User: How can a minibinder grip a site where greasy side chains lie among histidines and arginines, so that covering the nonpolar patches risks burying polar groups without partners? The target is a ThuA-like domain-containing protein from Cohaesibacter.

Target sequence: MAKSQGRFLFVDNTAVGLAALPPRLDRHRVDVLQQYEIDRLNWAVYDAVILTIHADQIHLMELKDKFESYLACGGTVLFNGHVVQPFLPELTRFQPLPKRGRNDLIVHREADHPAFDGITGELLSFRKGVSGFYGRGMNPPPEGAFVVNSIGADHWPLDWVVEREGGGRIFVHAGNDIWGVLMIGSPGNLPYVQRFFDWLSESSSLKDTIVAV

Starting binder: MSDENKAVRKMRLNGVDFTIEIDFSGIEGELDDEEAVKAVVKKFLRPYKAKVERELEDDKVKEIVIDMLDYEILTQLLMYAEELGENGVIRLR

Predicted complex (target, then binder):
């Protein structure tokens, strides 16, 4: 099957917020725009809008209607970080883990996701200099969210996705940008950055299911 | 003499402007485990925690913004230490 060429809006909130910018991706195009300029853009050309841990969430609240329109048309929003301002109805303010010792930061796989095929929660849990896939709690998911990874003994949802009726998707990672771990020389050359961006470029699973019938 | 061992980042988090300046020149040895990394990040985080306490009001928002700053400092440290892979040694630029 031929792979789609993705085009992504990477929302930058710092002069050098590109510190965690993913490496150049095979066949994909990443447009890096300053956060305070994105309101004037036509988001419909982008397969995903990528929000980093450094996003100004007060500003995101001001763009709520634009996010809603984008999602209603089948767009995908990737949110990295800790929710402070719940700028979408699916979002709830971040809850930190009550304890953050090593055993509280073990990552578990709750469900398969194409980005993590062949990559276990254990491989994400502890790497040189980092732990818990940068997770320190959860952005509590709404009812019906598809939970991919969890953290700690109580399996708090760390990574989850919701799909809206019109095919819009919201992927939420409760930590530092999901690709940041790979930049520090993770053992085994874990290829999930490319796989995750491949997933971002694909149609919603709801749309795919309907079409495949 | 130069700024090769320093990182400067500007950002706005929940209405507060931060200019994050990190001087890596005093870091020695190997950052090869989680506790060593945490200790370094905690050291650099201290002045920014003080700013959060002064300029924000809601305790939960303070905690979350502190976590965001923790992540920024960790990211800068890891980028600075990107050559730690095979050797496990922080290298000055």
């Amino acid at each position: 099957m031929a792979k789609s060429q993705g085009r992504f809006l990477f929302v930058d909130n710092t002069a050098v917020g590109l510190a965690a910018l993913p490496p150049r991706l095979d066949r994909h195009r990443v447009d890096v725009l300053q956060q305070y300029e994105i309101d004037r853009l036509n988001w419909a050309v982008y397969d995903a809008v990528i929000l980093t841990i450094h996003a100004d969430q007060i500003h995101l609240m001001e763009l709520k209607d634009k996010f809603e329109s984008y999602l209603a048309c089948g767009g995908t929003v990737l949110f990295n970080g800790h929710v402070v301002q719940p700028f979408l109805p699916e979002l709830t303010r971040f809850q930190p883990l009550p304890k953050r010792g090593r055993n509280d930061l073990i990552v578990h796989r709750e469900a398969d996701h194409p980005a993590f095929d062949g990559i276990t929660g254990e491989l994400l849990s502890f790497r040189k200099g980092v732990s818990g896939f940068y997770g320190r709690g959860m952005n509590p998911p709404p009812e019906g969210a598809f939970v991919v990874n969890s953290i700690g003994a109580d399996h708090w949802p760390l990574d989850w996705v919701v799909e809206r009726e019109g095919g819009g998707r919201i992927f939420v990672h409760a930590g530092n940008d999901i690709w940041g771990v790979l930049m520090i020389g993770s053992p085994g050359n874990l290829p999930y950055v490319q796989r995750f961006f491949d997933w971002l470029s694909e149609s919603s699973s709801l749309k795919d299911t309907i079409v495949a019938v | 003499m130069s700024d090769e061992n320093k990182a400067v980042r500007k950002m706005r988090l929940n209405g507060v402007d931060f200019t994050i300046e990190i001087d890596f020149s005093g870091i020695e040895g190997e950052l090869d485990d989680e506790e060593a990394v945490k200790a370094v990040v905690k050291k650099f985080l201290r002045p920014y925690k003080a700013k959060v306490e002064r300029e924000l009001e809601d305790d939960k928002v303070k905690e979350i913004v502190i976590d965001m700053l923790d992540y920024e400092i960790l990211t800068q440290l890891l980028m600075y230490a990107e050559e730690l892979g095979e050797n496990g040694v922080i290298r000055l630029r």

Expert: It has to match shape and polarity together. The starting binder lays its second helix across target H82 and V84, sets its first strand against target N13, V16 and H54, and forms salt bridges with three arginines. All structures and outcomes here come from prediction, and none is measured.

User: What happens with M68A, L74A and T75S in the binder's second helix?

Expert: This mutant scores below the starting design, and its placement is uncertain. Originally, M68 grazes target I53, Q57, H82 and V84, L74 brushes target G129, and T75 hydrogen-bonds to target N176. Shrinking all three may leave too little surface to seat the helix.

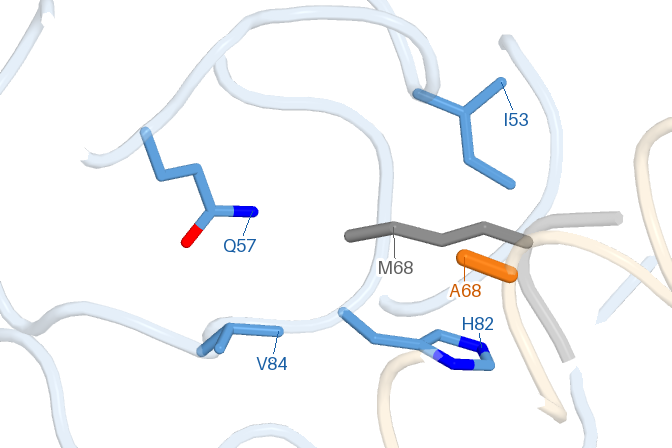
Binder M68A near target I53, Q57, H82 and V84, with the old side chain gray, the new one orange and target residues blue. Here and below, any dashes link polar atoms that lie close in one sampled model; a bond that most other predictions lack is treated as absent in the text.

User: And D58F, in a binder loop?

Expert: It also scores below the start, with no reliable binding position. D58 forms a salt bridge with target R93, which phenylalanine cannot do. Either the lost charge or the added bulk could be responsible.

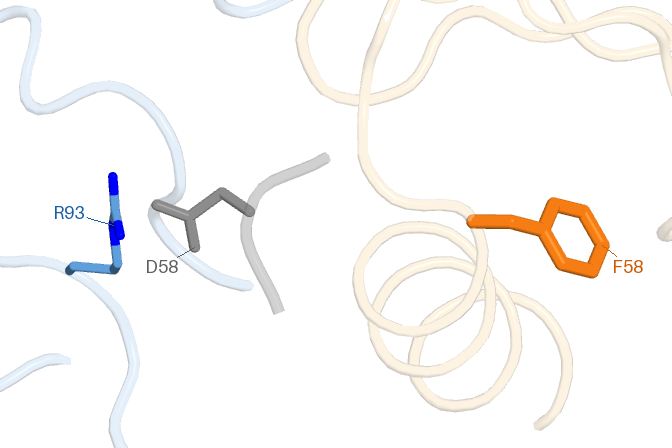
Binder D58F, laid onto the earlier design's pose, beside target R93.

User: How about I64F, L74V and G85A?

Expert: The score falls below the start's, and the prediction settles on no clear arrangement. I64 nestles among target H82, V84, R93 and F94, where a rigid ring may fit poorly. However, L74V also shortens a side chain near target G129, and G85A could strain a binder loop that has no steady target contact.

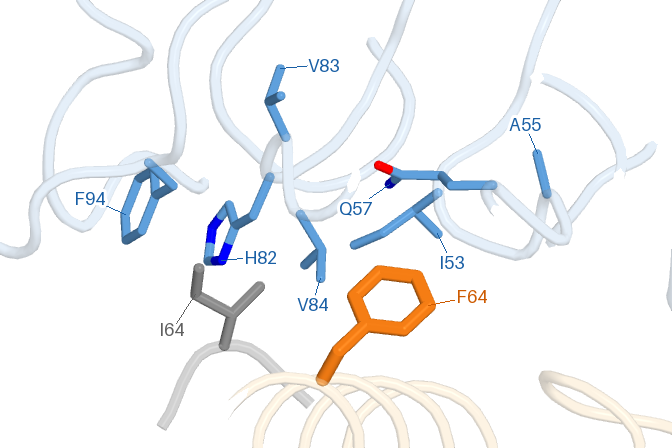
Binder I64F among target I53, H82, V84 and F94.

User: What about I64Y with D67S?

Expert: The pair scores below the start, again without a dependable pose. Serine cannot reproduce D67's salt bridge to target R100, and tyrosine brings a ring into I64's niche. Both aromatic replacements at 64 are consistent with crowding, though neither comes alone.

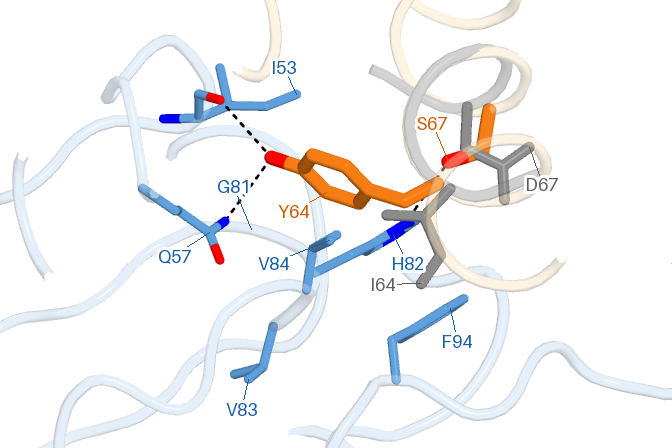
Binder I64Y and D67S, with target residues including H82, V84 and F94.

User: What do R12N, D32E and M68W do?

Expert: They put the mutant below the start and leave its docking unresolved. Before substitution, R12 makes a backbone hydrogen bond to target N13, and loop residue D32 skims target K128. Tryptophan may be too large for M68's space beside target I53, but that is only an inference.

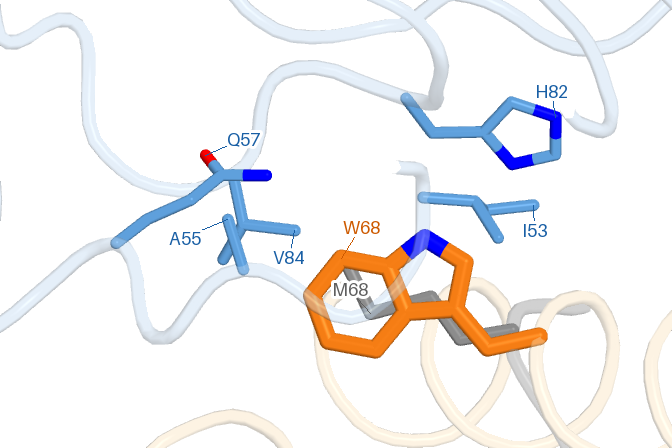
Binder M68W near target I53, Q57, H82 and V84.

User: And E34H, in the first helix?

Expert: It scores about level with the start, which remains the best design so far. E34's salt bridge to target R102 and hydrogen bond to target S131 give way to glancing contacts with target R100, L105 and S131. Those bonds seem dispensable, perhaps because water competes for them.

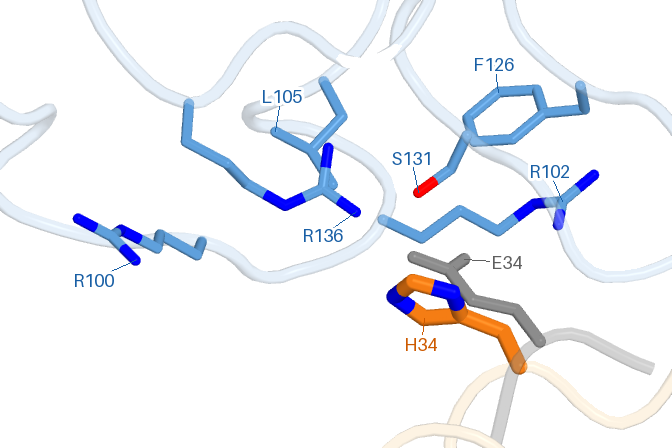
Binder E34H near target R100, R102, L105 and S131.

User: How do M11F and M68I fare?

Expert: This mutant scores above the start and becomes the best design so far. On the first strand, F11 keeps methionine's contact with target H54. I68 rests against target I53, where M68 only grazed several residues, and binder R9 gains contact with target G17. Less flexible nonpolar side chains may fit more snugly, though the credit cannot be divided.

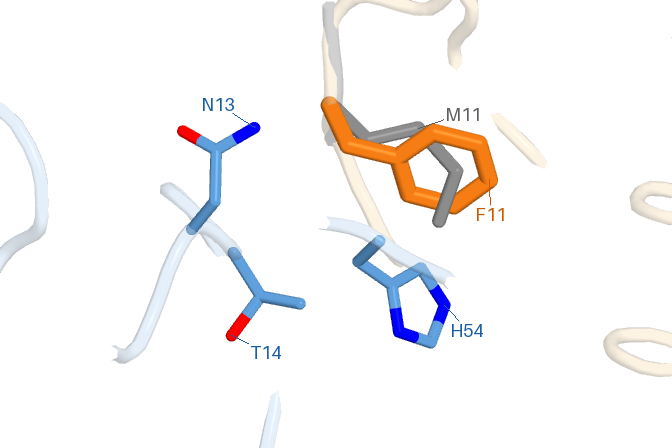
Binder M11F beside target N13, T14 and H54.

User: On that design, what about N14W and L74H?

Expert: The result scores far below the best design so far. In the loop after the first strand, N14 lies against target V84, whereas W14 merely brushes target D56 and Q57. H74 trades leucine's faint touch on target G129 for hydrogen bonds to target R136 and the R100 backbone. The binder shifts and gains salt bridges, but loses E34's bridge and the backbone pairing of binder K10 with target A15. New bonds apparently do not compensate for the displacement.

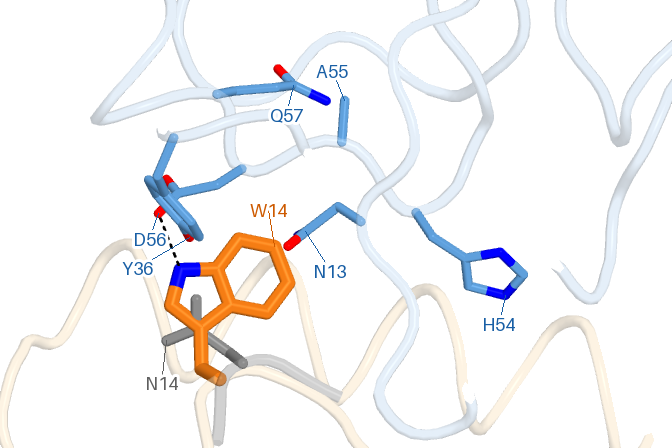
Binder N14W near target D56 and Q57, with the old binder laid onto the new pose.

User: And F11N, Y71F and M79F?

Expert: Together they score far below the best design so far. N11 replaces ring packing with hydrogen bonds to target N13 and the H54 backbone. In the second helix, F71 lacks the hydroxyl that bonds Y71 to target H82 and the Y134 backbone, while residue 79 moves from target M183 to A19 and V181. The pose shifts, and binder K10 loses its hold on target A15 and V16, so a disturbed strand is again a plausible cause.

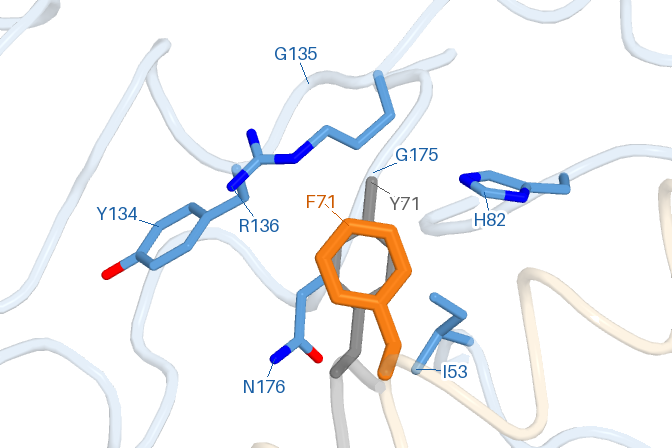
Binder Y71F among target I53, H82, Y134, R136 and N176.

User: What does Y71M do alone?

Expert: It scores below the best design so far. Methionine packs against target I53, H82 and G175, but gives up tyrosine's hydrogen bonds and its contacts with target Y134, R136 and N176. The binder moves, and its I64 separates from target H82. In this setting, tyrosine seems to help position the helix.

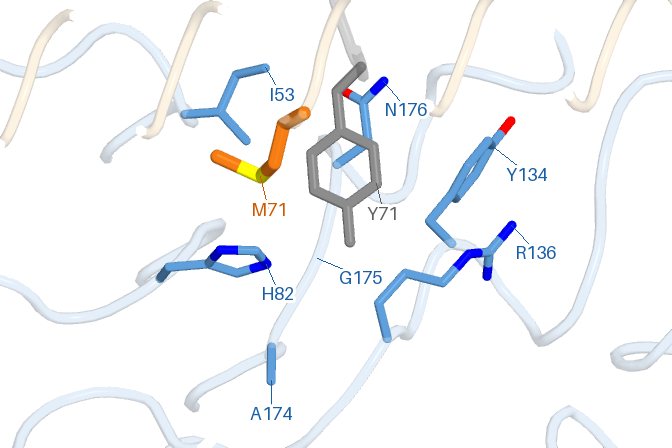
Binder Y71M among target I53, H82, Y134 and G175.

User: How about V8T, N14E and D67E?

Expert: These lift the score above the best design so far, and all three carry forward. T8, like valine, only skims target V16 and G17. E14 keeps the contact with target V84 and adds a hydrogen bond to target Q85. E67 retains the salt bridge to target R100 while also reaching target R136, and binder F11 now touches target N13. Glutamate's extra length may help at either position.

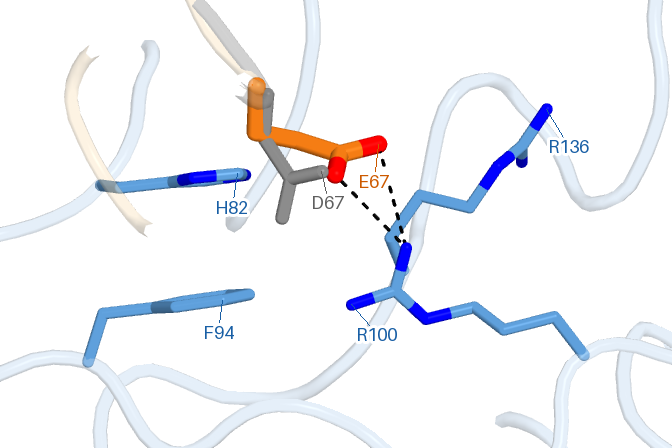
Binder D67E among target H82, F94, R100 and R136.

User: What does Y71M do in this background?

Expert: Here it scores above the best design so far and is kept. Tyrosine's hydrogen bonds disappear again, but M71 stays against target I53, R136 and N176. Binder I68 gains target H82 and binder L78 gains target G129, although binder D58 loses its salt bridge and E67 leaves target H82 and R136. The three preceding substitutions reverse the outcome, perhaps by steadying the binder enough to accommodate a flexible side chain.

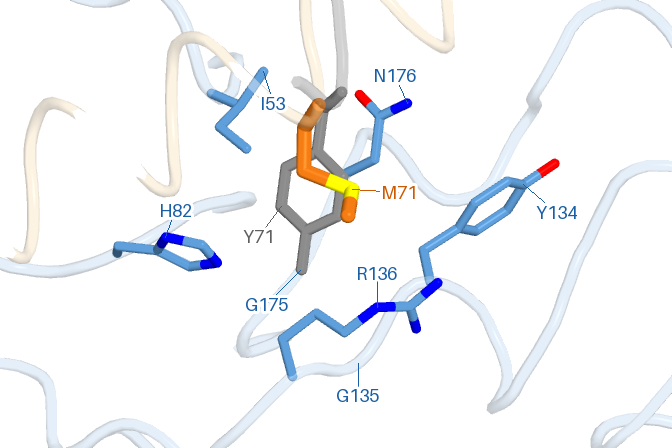
Binder Y71M among target I53, H82, R136 and N176.

User: What about R12K, E14L and E82D?

Expert: That combination scores far below the best design so far. K12 preserves the backbone bond to target N13. L14 still touches target I58 and V84 but loses Q85, and binder L13 leaves target H54. Binder residue 82, in the second helix, only grazes the area around target G185 before and after. These modest changes do not readily explain so large a drop.

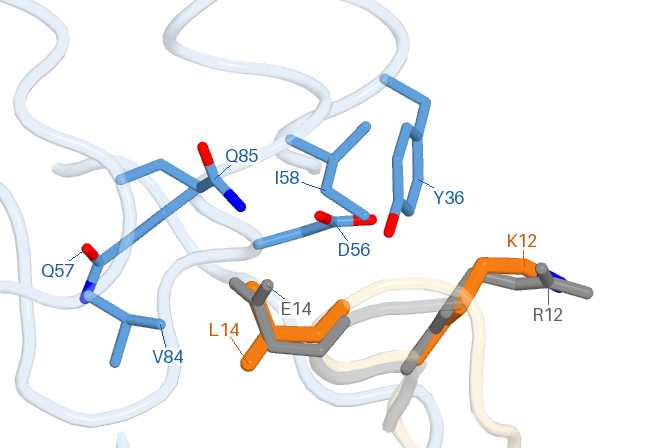
Binder E14L and R12K, with target residues including I58, V84 and Q85.

User: And K60E with E82D?

Expert: This too scores far below the best design so far. Two lightly touching helix positions gain salt bridges, E60 with target R93 and D82 with target K128. Yet the binder shifts, separating its K10, L31 and M71 from target V16, K128 and R136, respectively. The new pairs may pull it out of place. E82D appears in both of these large drops, making it suspect, though it is never isolated.

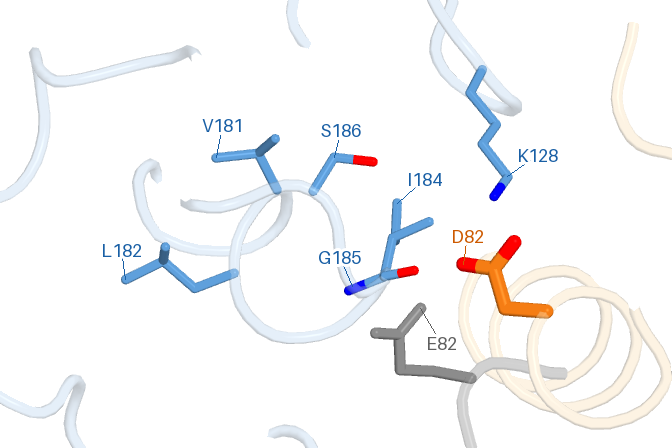
Binder E82D near target K128, L182 and G185.

User: How do F11Y, E14A and E72I fare?

Expert: The score is about the same as for the best design so far, so they are not kept. Y11 and the helix's I72 both stay against target H54, though E72's hydrogen bond is gone. A14 loses the bond to target Q85, and the strand loses backbone bonds to target N13 and A15. Gains elsewhere, including binder D58's restored bridge to target R93, may offset this, suggesting those hydrogen bonds are not indispensable.

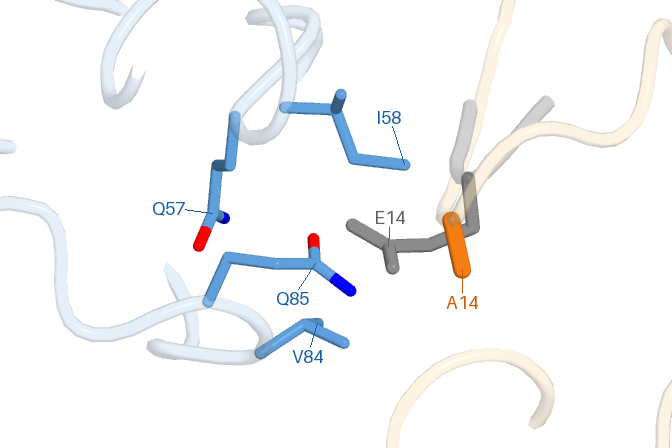
Binder E14A near target Q57, I58, V84 and Q85.

User: Which design is best overall, and what does this target want?

Expert: The best carries V8T, M11F, N14E, D67E, M68I and Y71M. It scores far above the start, with a confidently predicted interface.

Final binder: MSDENKATRKFRLEGVDFTIEIDFSGIEGELDDEEAVKAVVKKFLRPYKAKVERELEDDKVKEIVIEILDMEILTQLLMYAEELGENGVIRLR

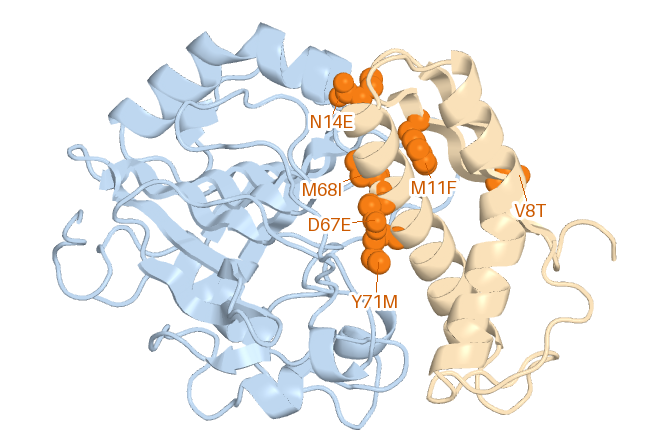
The final complex, with the target pale blue, the binder pale orange and side chains that differ from the start as orange spheres.

The predictions favor a second helix with medium-sized nonpolar side chains: isoleucine at 64 against target H82, V84 and F94, and isoleucine at 68 against target I53 and H82. Methionine at 71 is favored only with T8, E14 and E67 present, and without them tyrosine does better. Around this core, the best design places E67 against target R100, T75 against target N176 and E14 against target Q85. Its first strand pairs with the target backbone at A15 and V16 and presents an aromatic ring at 11 to target H54. Much of this support comes from grouped substitutions.

The predictions disfavor phenylalanine at 58 and combinations that put rings at 64, tryptophan at 14 or 68, or aspartate at 82, or that trim several helix side chains at once. They also argue against adding salt bridges at the cost of shifting the binder and loosening its existing packing.